The target was a PqqD family protein from Paracoccaceae: MMRAIVTCEFRGGIMQASIDRNAIYRASVSAIESRLGDETVLLHVVSGTYFGLDLVGSLIWSRMKIGETLGDVCVSVRDHFPSAPPGLETDVAAFMEQLIAQDLIEEIT

The starting design was a 68-residue minibinder: QRMMKPVSPDDPEEREAVKRAFFILLYYIQEENGLSSPEEALEKYRELLREKGVSDEESERRISRVLN

Folding the sequences together gives this model.
């Protein structure tokens, strides 16, 4: 954890927020998770910022701990919420772009 | 954004989750540096933030927000 904290400082520059549909994204080692029932609080250890994730965000975050593509995440969310309105996939992409911008997830190279 | 939400300062359960996340961080600092107490871990955290260019004022604000 602490070795990763030092390493993550060199990744703190301006991040492009566009998601790559072919890439696998995984939770950054700089993100500390605290669960609150089906919801989640994240702390980014370098920025000191706390983020709240609702039920859907927490589901997505759980997939990021292993690593998934945008497409795989969207399938998982639709399976859990089959009655979700149109535009869910756009919302998932926007959420993952927020996680990228906050350095909470990163592309596996 | 529905999936990401602000952490509410008025929600006691969310405040506890924030505290837990911070104490987990302090625990990792304590273990990684062989420190004897959470107080020493907190001081090390201040040093690490200073090394990263975070002002002492901002560091104390982050700590106070969680602990107070």
């Amino acid at each position: 954890m602490m070795r990763a904290i030092v390493t993550c400082e060199f990744r703190g520059g301006i991040m492009q927020a566009s998601i790559d549909r072919n890439a696998i994204y995984r939770a950054s080692v700089s993100a500390i998770e605290s669960r609150l029932g089906d919801e989640t609080v994240l702390l980014h250890v370098v920025s000191g910022t706390y983020f709240g994730l609702d039920l859907v965000g927490s589901l997505i975050w759980s997939r990021m701990k292993i690593g998934e593509t945008l497409g795989d995440v969207c399938v998982s969310v639709r399976d859990h919420f089959p009655s979700a309105p149109p535009g869910l996939e756009t919302d998932v992409a926007a959420f993952m772009e927020q996680l990228i911008a906050q350095d909470l997830i990163e592309e596996i190279t | 954004q529905r999936m990401m939400k602000p952490v509410s300062p008025d929600d006691p359960e969310e405040r506890e989750a924030v505290k837990r996340a911070f104490f987990i961080l302090l625990y990792y600092i304590q273990e990684e540096n062989g420190l004897s107490s959470p107080e020493e871990a907190l001081e090390k955290y201040r040093e690490l933030l200073r090394e990263k260019g975070v002002s002492d004022e901002e560091s104390e604000r982050r700590i106070s927000r969680v602990l107070n």

The site combined the target's strands, including I32, Y50 and F51, with a loop at V45 to S47 and a helical surface around F95 and L99. The binder met it mainly through a short strand and its first helix. All structures and outcomes here were computed, and none was measured. Each mutant was made from the best design so far, called the working design.

V18N changed a valine in the binder's first helix that rested against target Y50. With this change, the binder was predicted to grip the target far more loosely than the starting design did. The asparagine only grazed Y50, and the binder sat differently, probably because a polar amide was a poor substitute for a hydrophobic contact with the ring.

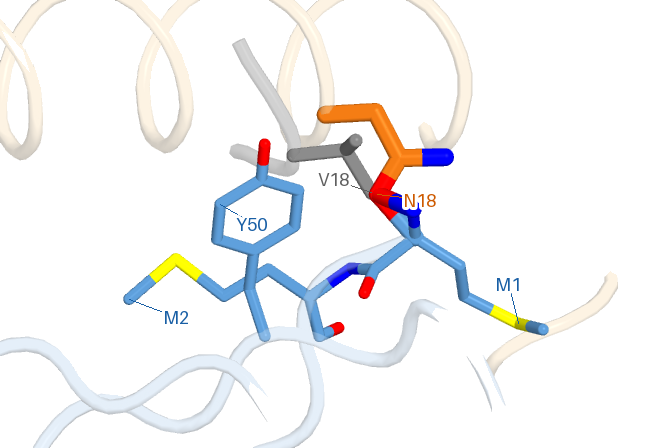
V18N is shown with the old side chain in gray, the new one in orange, and target M1, M2 and Y50 in blue. Each close-up shows one of several predicted models, with close polar atoms joined by dashes; the discussion ignores those that don't recur across predictions.

Y28N replaced a first-helix tyrosine that lay against target M1 and I32. The mutant was expected to bind better and became the working design. N28 hardly reached I32, but binder R20, A21 and I24 gained contacts with target L36, Y50 and S34, respectively, while R20 lost a hydrogen bond. Removing the bulky ring may have let the helix settle more comfortably.

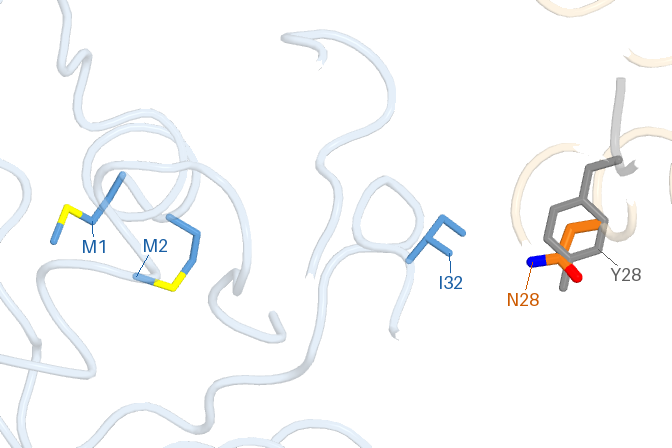
Y28N is shown with target M1, M2 and I32.

R62F altered a third-helix arginine that hydrogen-bonded to the backbone of target V46 and S47 and touched G48. Predicted binding deteriorated sharply, and the arginine stayed. The mutant could not be placed reliably on the target. A likely cause was that a rigid ring could not supply the hydrogen bonds this loop accepted.

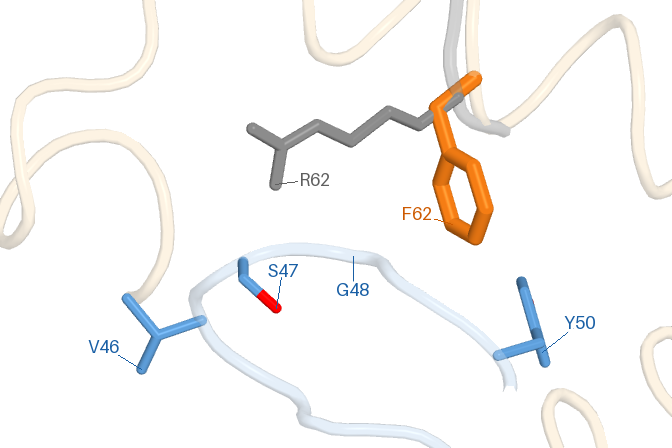
R62F is overlaid on the earlier pose beside target V46, S47, G48 and Y50.

K5E reversed a charge in the binder's strand, where the lysine's backbone paired with that of target G52. The modelled grip was about as tight as the working design's, and the change was not kept. Glutamate preserved the pairing, which suggested that the main chain mattered more here than the charge.

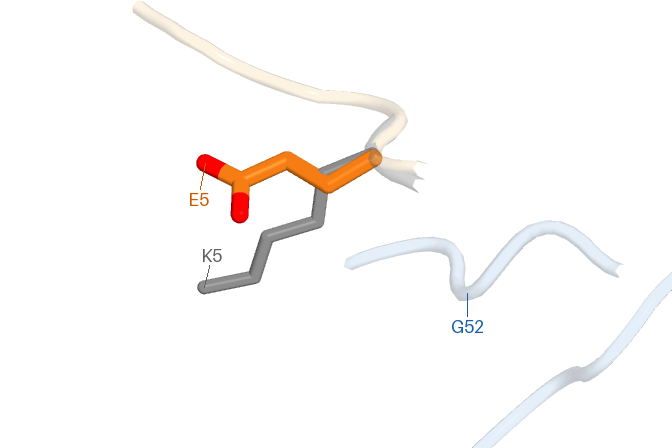
K5E is shown with target G52.

R2N changed a loop arginine near the binder's N terminus that only brushed target D54. This mutant was predicted to be better able to bind, so R2N joined Y28N in the working design. N2 lightly touched target D54 and Q98, while binder R20 regained its hydrogen bond to the backbone of target R35 and lost contact with L36. These small differences did not clearly explain the gain.

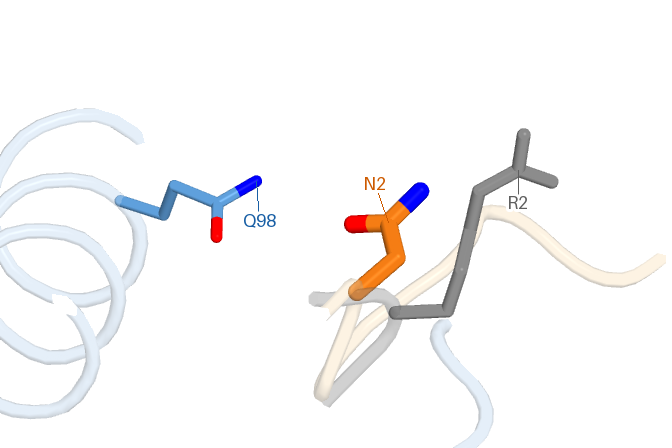
R2N is shown with target Q98.

V18G removed the first-helix side chain that leaned on target Y50. Computed binding fell steeply, and the valine was retained. Glycine made no lasting contact, and the binder shifted. Together with V18N, this pointed to a need for hydrophobic bulk against Y50, although glycine may also have destabilized the helix.

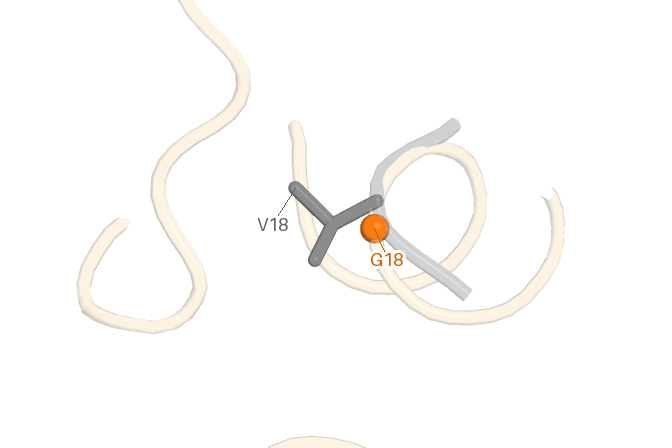
V18G is shown with no target residue near enough to draw.

V7T changed the valine just after the binder's strand, which touched target V41, Y50 and F51 and made a backbone hydrogen bond with Y50. The binder was predicted to hold on far more loosely, and the change was dropped. Threonine still met Y50 and F51, but the hydrogen bond and the V41 contact disappeared. Since the two side chains have similar shapes, the likely trouble was a hydroxyl in hydrophobic surroundings.

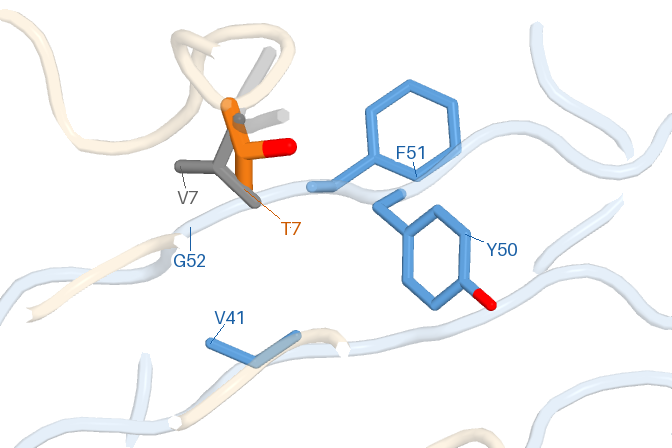
V7T is shown with target V41, Y50, F51 and G52.

Y45V replaced a tyrosine in the binder's second helix that hydrogen-bonded to the backbone of target V45. The mutant was expected to be much less able to bind and was set aside. The new valine had no stable contact with the target, and binder V7 lost its backbone bond to target Y50. Valine presumably lacked both the reach and the hydroxyl needed to secure the target's loop.

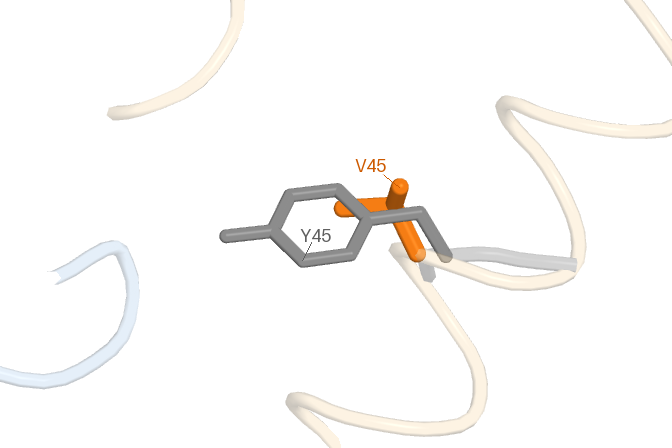
Y45V is shown with no target residue within drawing distance.

M4E changed a methionine in the binder's strand that nestled among target F51, L53, F95, Q98 and L99. Predicted binding deteriorated greatly, so the methionine remained. Glutamate kept none of those contacts, and the binder took a different pose. Burying a charge in this largely hydrophobic pocket was probably too costly, because a carboxylate must shed its bound water to enter.

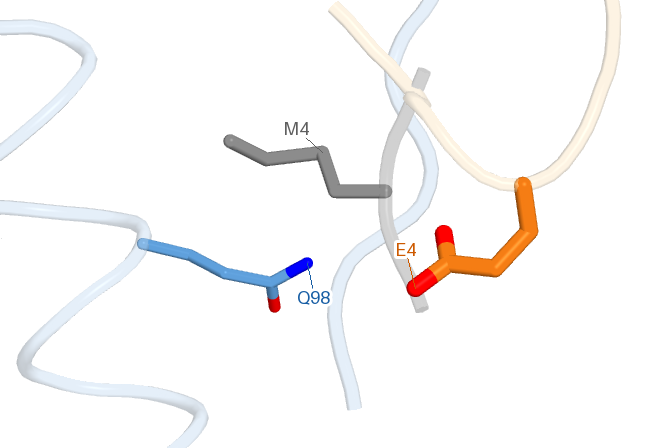
M4E is shown with target Q98.

P6E replaced a proline in the binder's strand that skimmed target Y50 and F51. The modelled grip was tighter than the working design's, and P6E was carried forward with R2N/Y28N. E6 lay against target T49, with no salt bridge evident. The new contact may have helped, as may the removal of proline, whose ring restricts the backbone and often suits strands poorly.

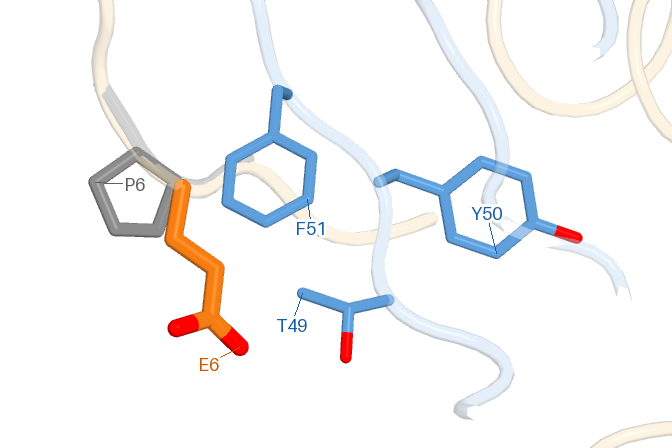
P6E is shown with target T49, Y50 and F51.

K52E reversed the charge of a second-helix lysine that rested on target V46. The binder was expected to be about as able to bind as before, and the working design kept its lysine. Glutamate touched V46 too, suggesting that the carbon portion of either side chain could serve.

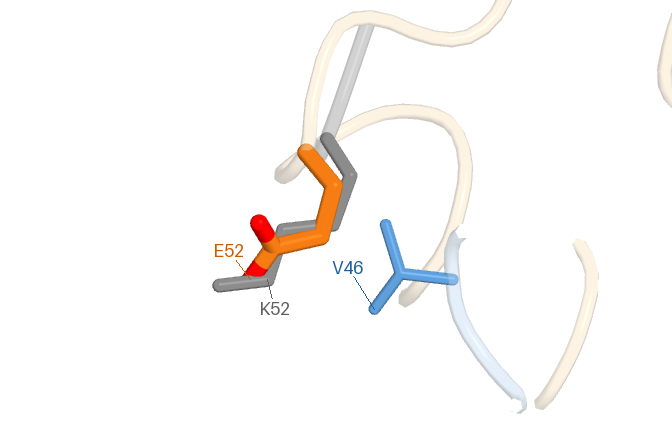
K52E is shown with target V46.

V7A shortened the binder's loop valine, which contacted target Y50 and F51 and shared a backbone hydrogen bond with Y50. Computed binding held steady, and the change was not adopted. Alanine preserved both contacts and the bond. Its tolerance suggested that threonine's difficulty had been polarity, and that valine's full bulk was unnecessary.

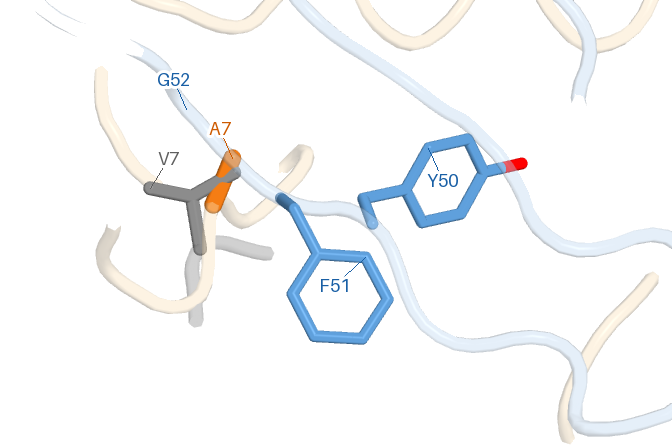
V7A is shown with target Y50, F51 and G52.

M3T changed the methionine just before the binder's strand, which made a backbone hydrogen bond with target D54 and spread across D54, V56, G57, D91 and F95. The predicted grip was looser, so the methionine stayed. Threonine kept the backbone bond but otherwise met only F95. Its short, branched side chain apparently could not cover the same surface.

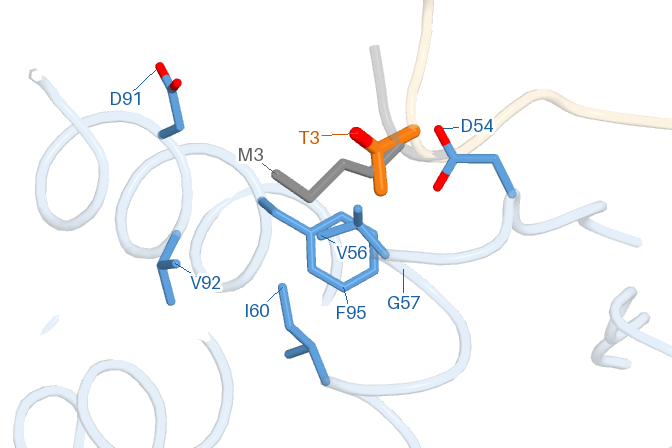
M3T is shown with target residues including D54, V56, G57, D91 and F95.

R62Y returned to the third-helix arginine, which bonded to the backbone of target V46 and S47 and lay against S47 and G48. The mutant was predicted to be far less able to bind and was discarded. No dependable bound arrangement emerged. Tyrosine can donate a hydrogen bond, but its stiff ring probably could not present the hydroxyl where the loop needed it.

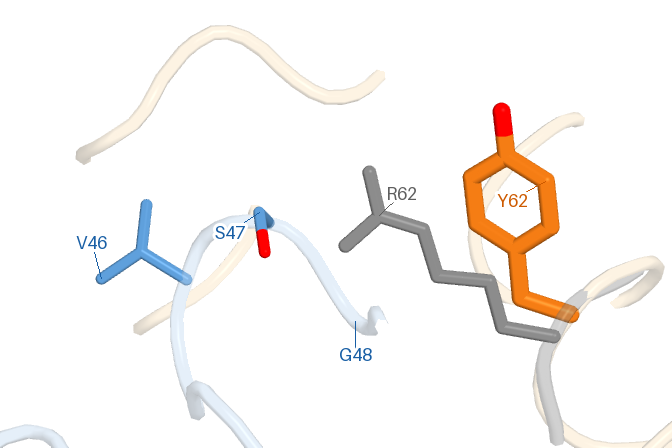
R62Y is overlaid on the earlier pose beside target V46, S47 and G48.

R62Q exchanged the same arginine, bonded to target V46 and S47, for a neutral amide. Modelled binding stayed about level, and the working design was unchanged. Glutamine retained the hydrogen bond to the V46 backbone and the contact with G48. A flexible hydrogen-bond donor therefore seemed sufficient, even without a positive charge.

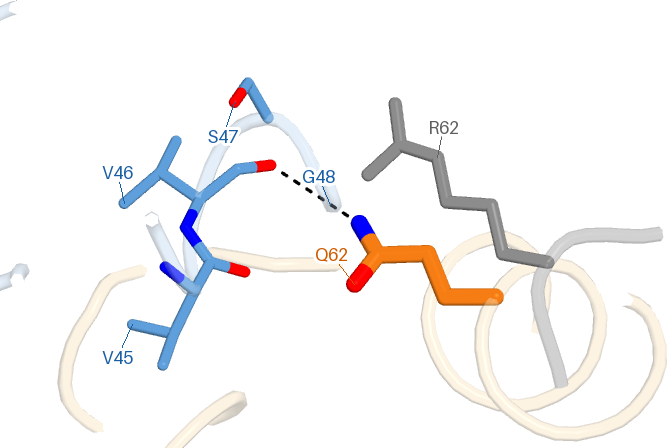
R62Q is shown with target V45, V46, S47 and G48.

R62A trimmed that arginine, which reached target V46 to G48, down to a methyl group. The binder was predicted to grip far more loosely, and the change was rejected. Alanine touched target V45 but made no hydrogen bond to the loop, and the pose shifted. This supported the inference that the position needed a well-placed donor, and that simply avoiding a ring was not enough.

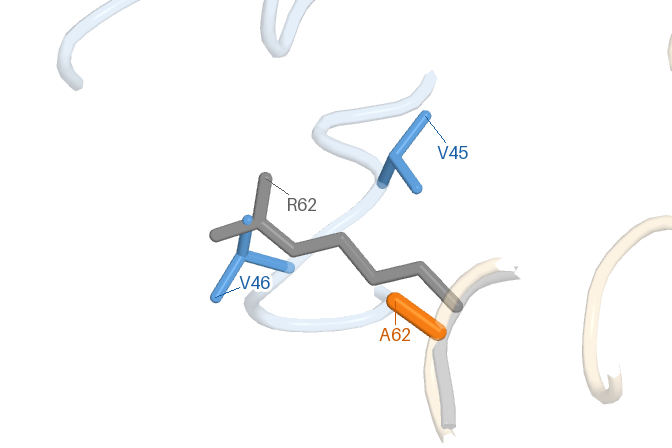
R62A is shown with target V45 and V46.

The best design overall was R2N/P6E/Y28N, which had a confidently modelled interface and was predicted to bind far better than the start: QNMMKEVSPDDPEEREAVKRAFFILLYNIQEENGLSSPEEALEKYRELLREKGVSDEESERRISRVLN

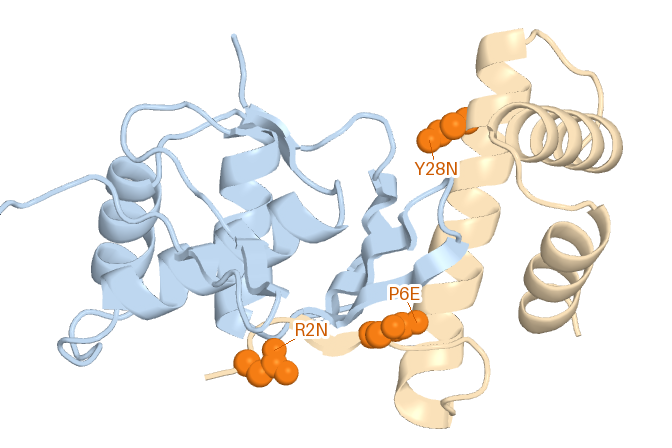
The final complex is shown with the target in pale blue, the binder in pale orange, and the side chains of R2N/P6E/Y28N as orange spheres.

Taken together, the predictions favored a binder whose backbone paired with target Y50, G52 and D54, supported by hydrophobic side chains. They preferred long methionines at binder positions 3 and 4, reaching toward target F95, a small nonpolar valine or alanine at 7, and valine at 18 against target Y50. At the target's V45 to S47 loop, they favored donors able to reach its backbone, namely tyrosine at binder position 45 and arginine or glutamine at 62.

Elsewhere on the binder, asparagine was preferred to the larger originals at 2 and 28, and glutamate to proline at 6, while 5 and 52 tolerated charge reversal. The predictions argued against polar or charged replacements at the hydrophobic contacts, against losing reach at 3, 18 or 45, and against an aromatic ring or a very short side chain at 62.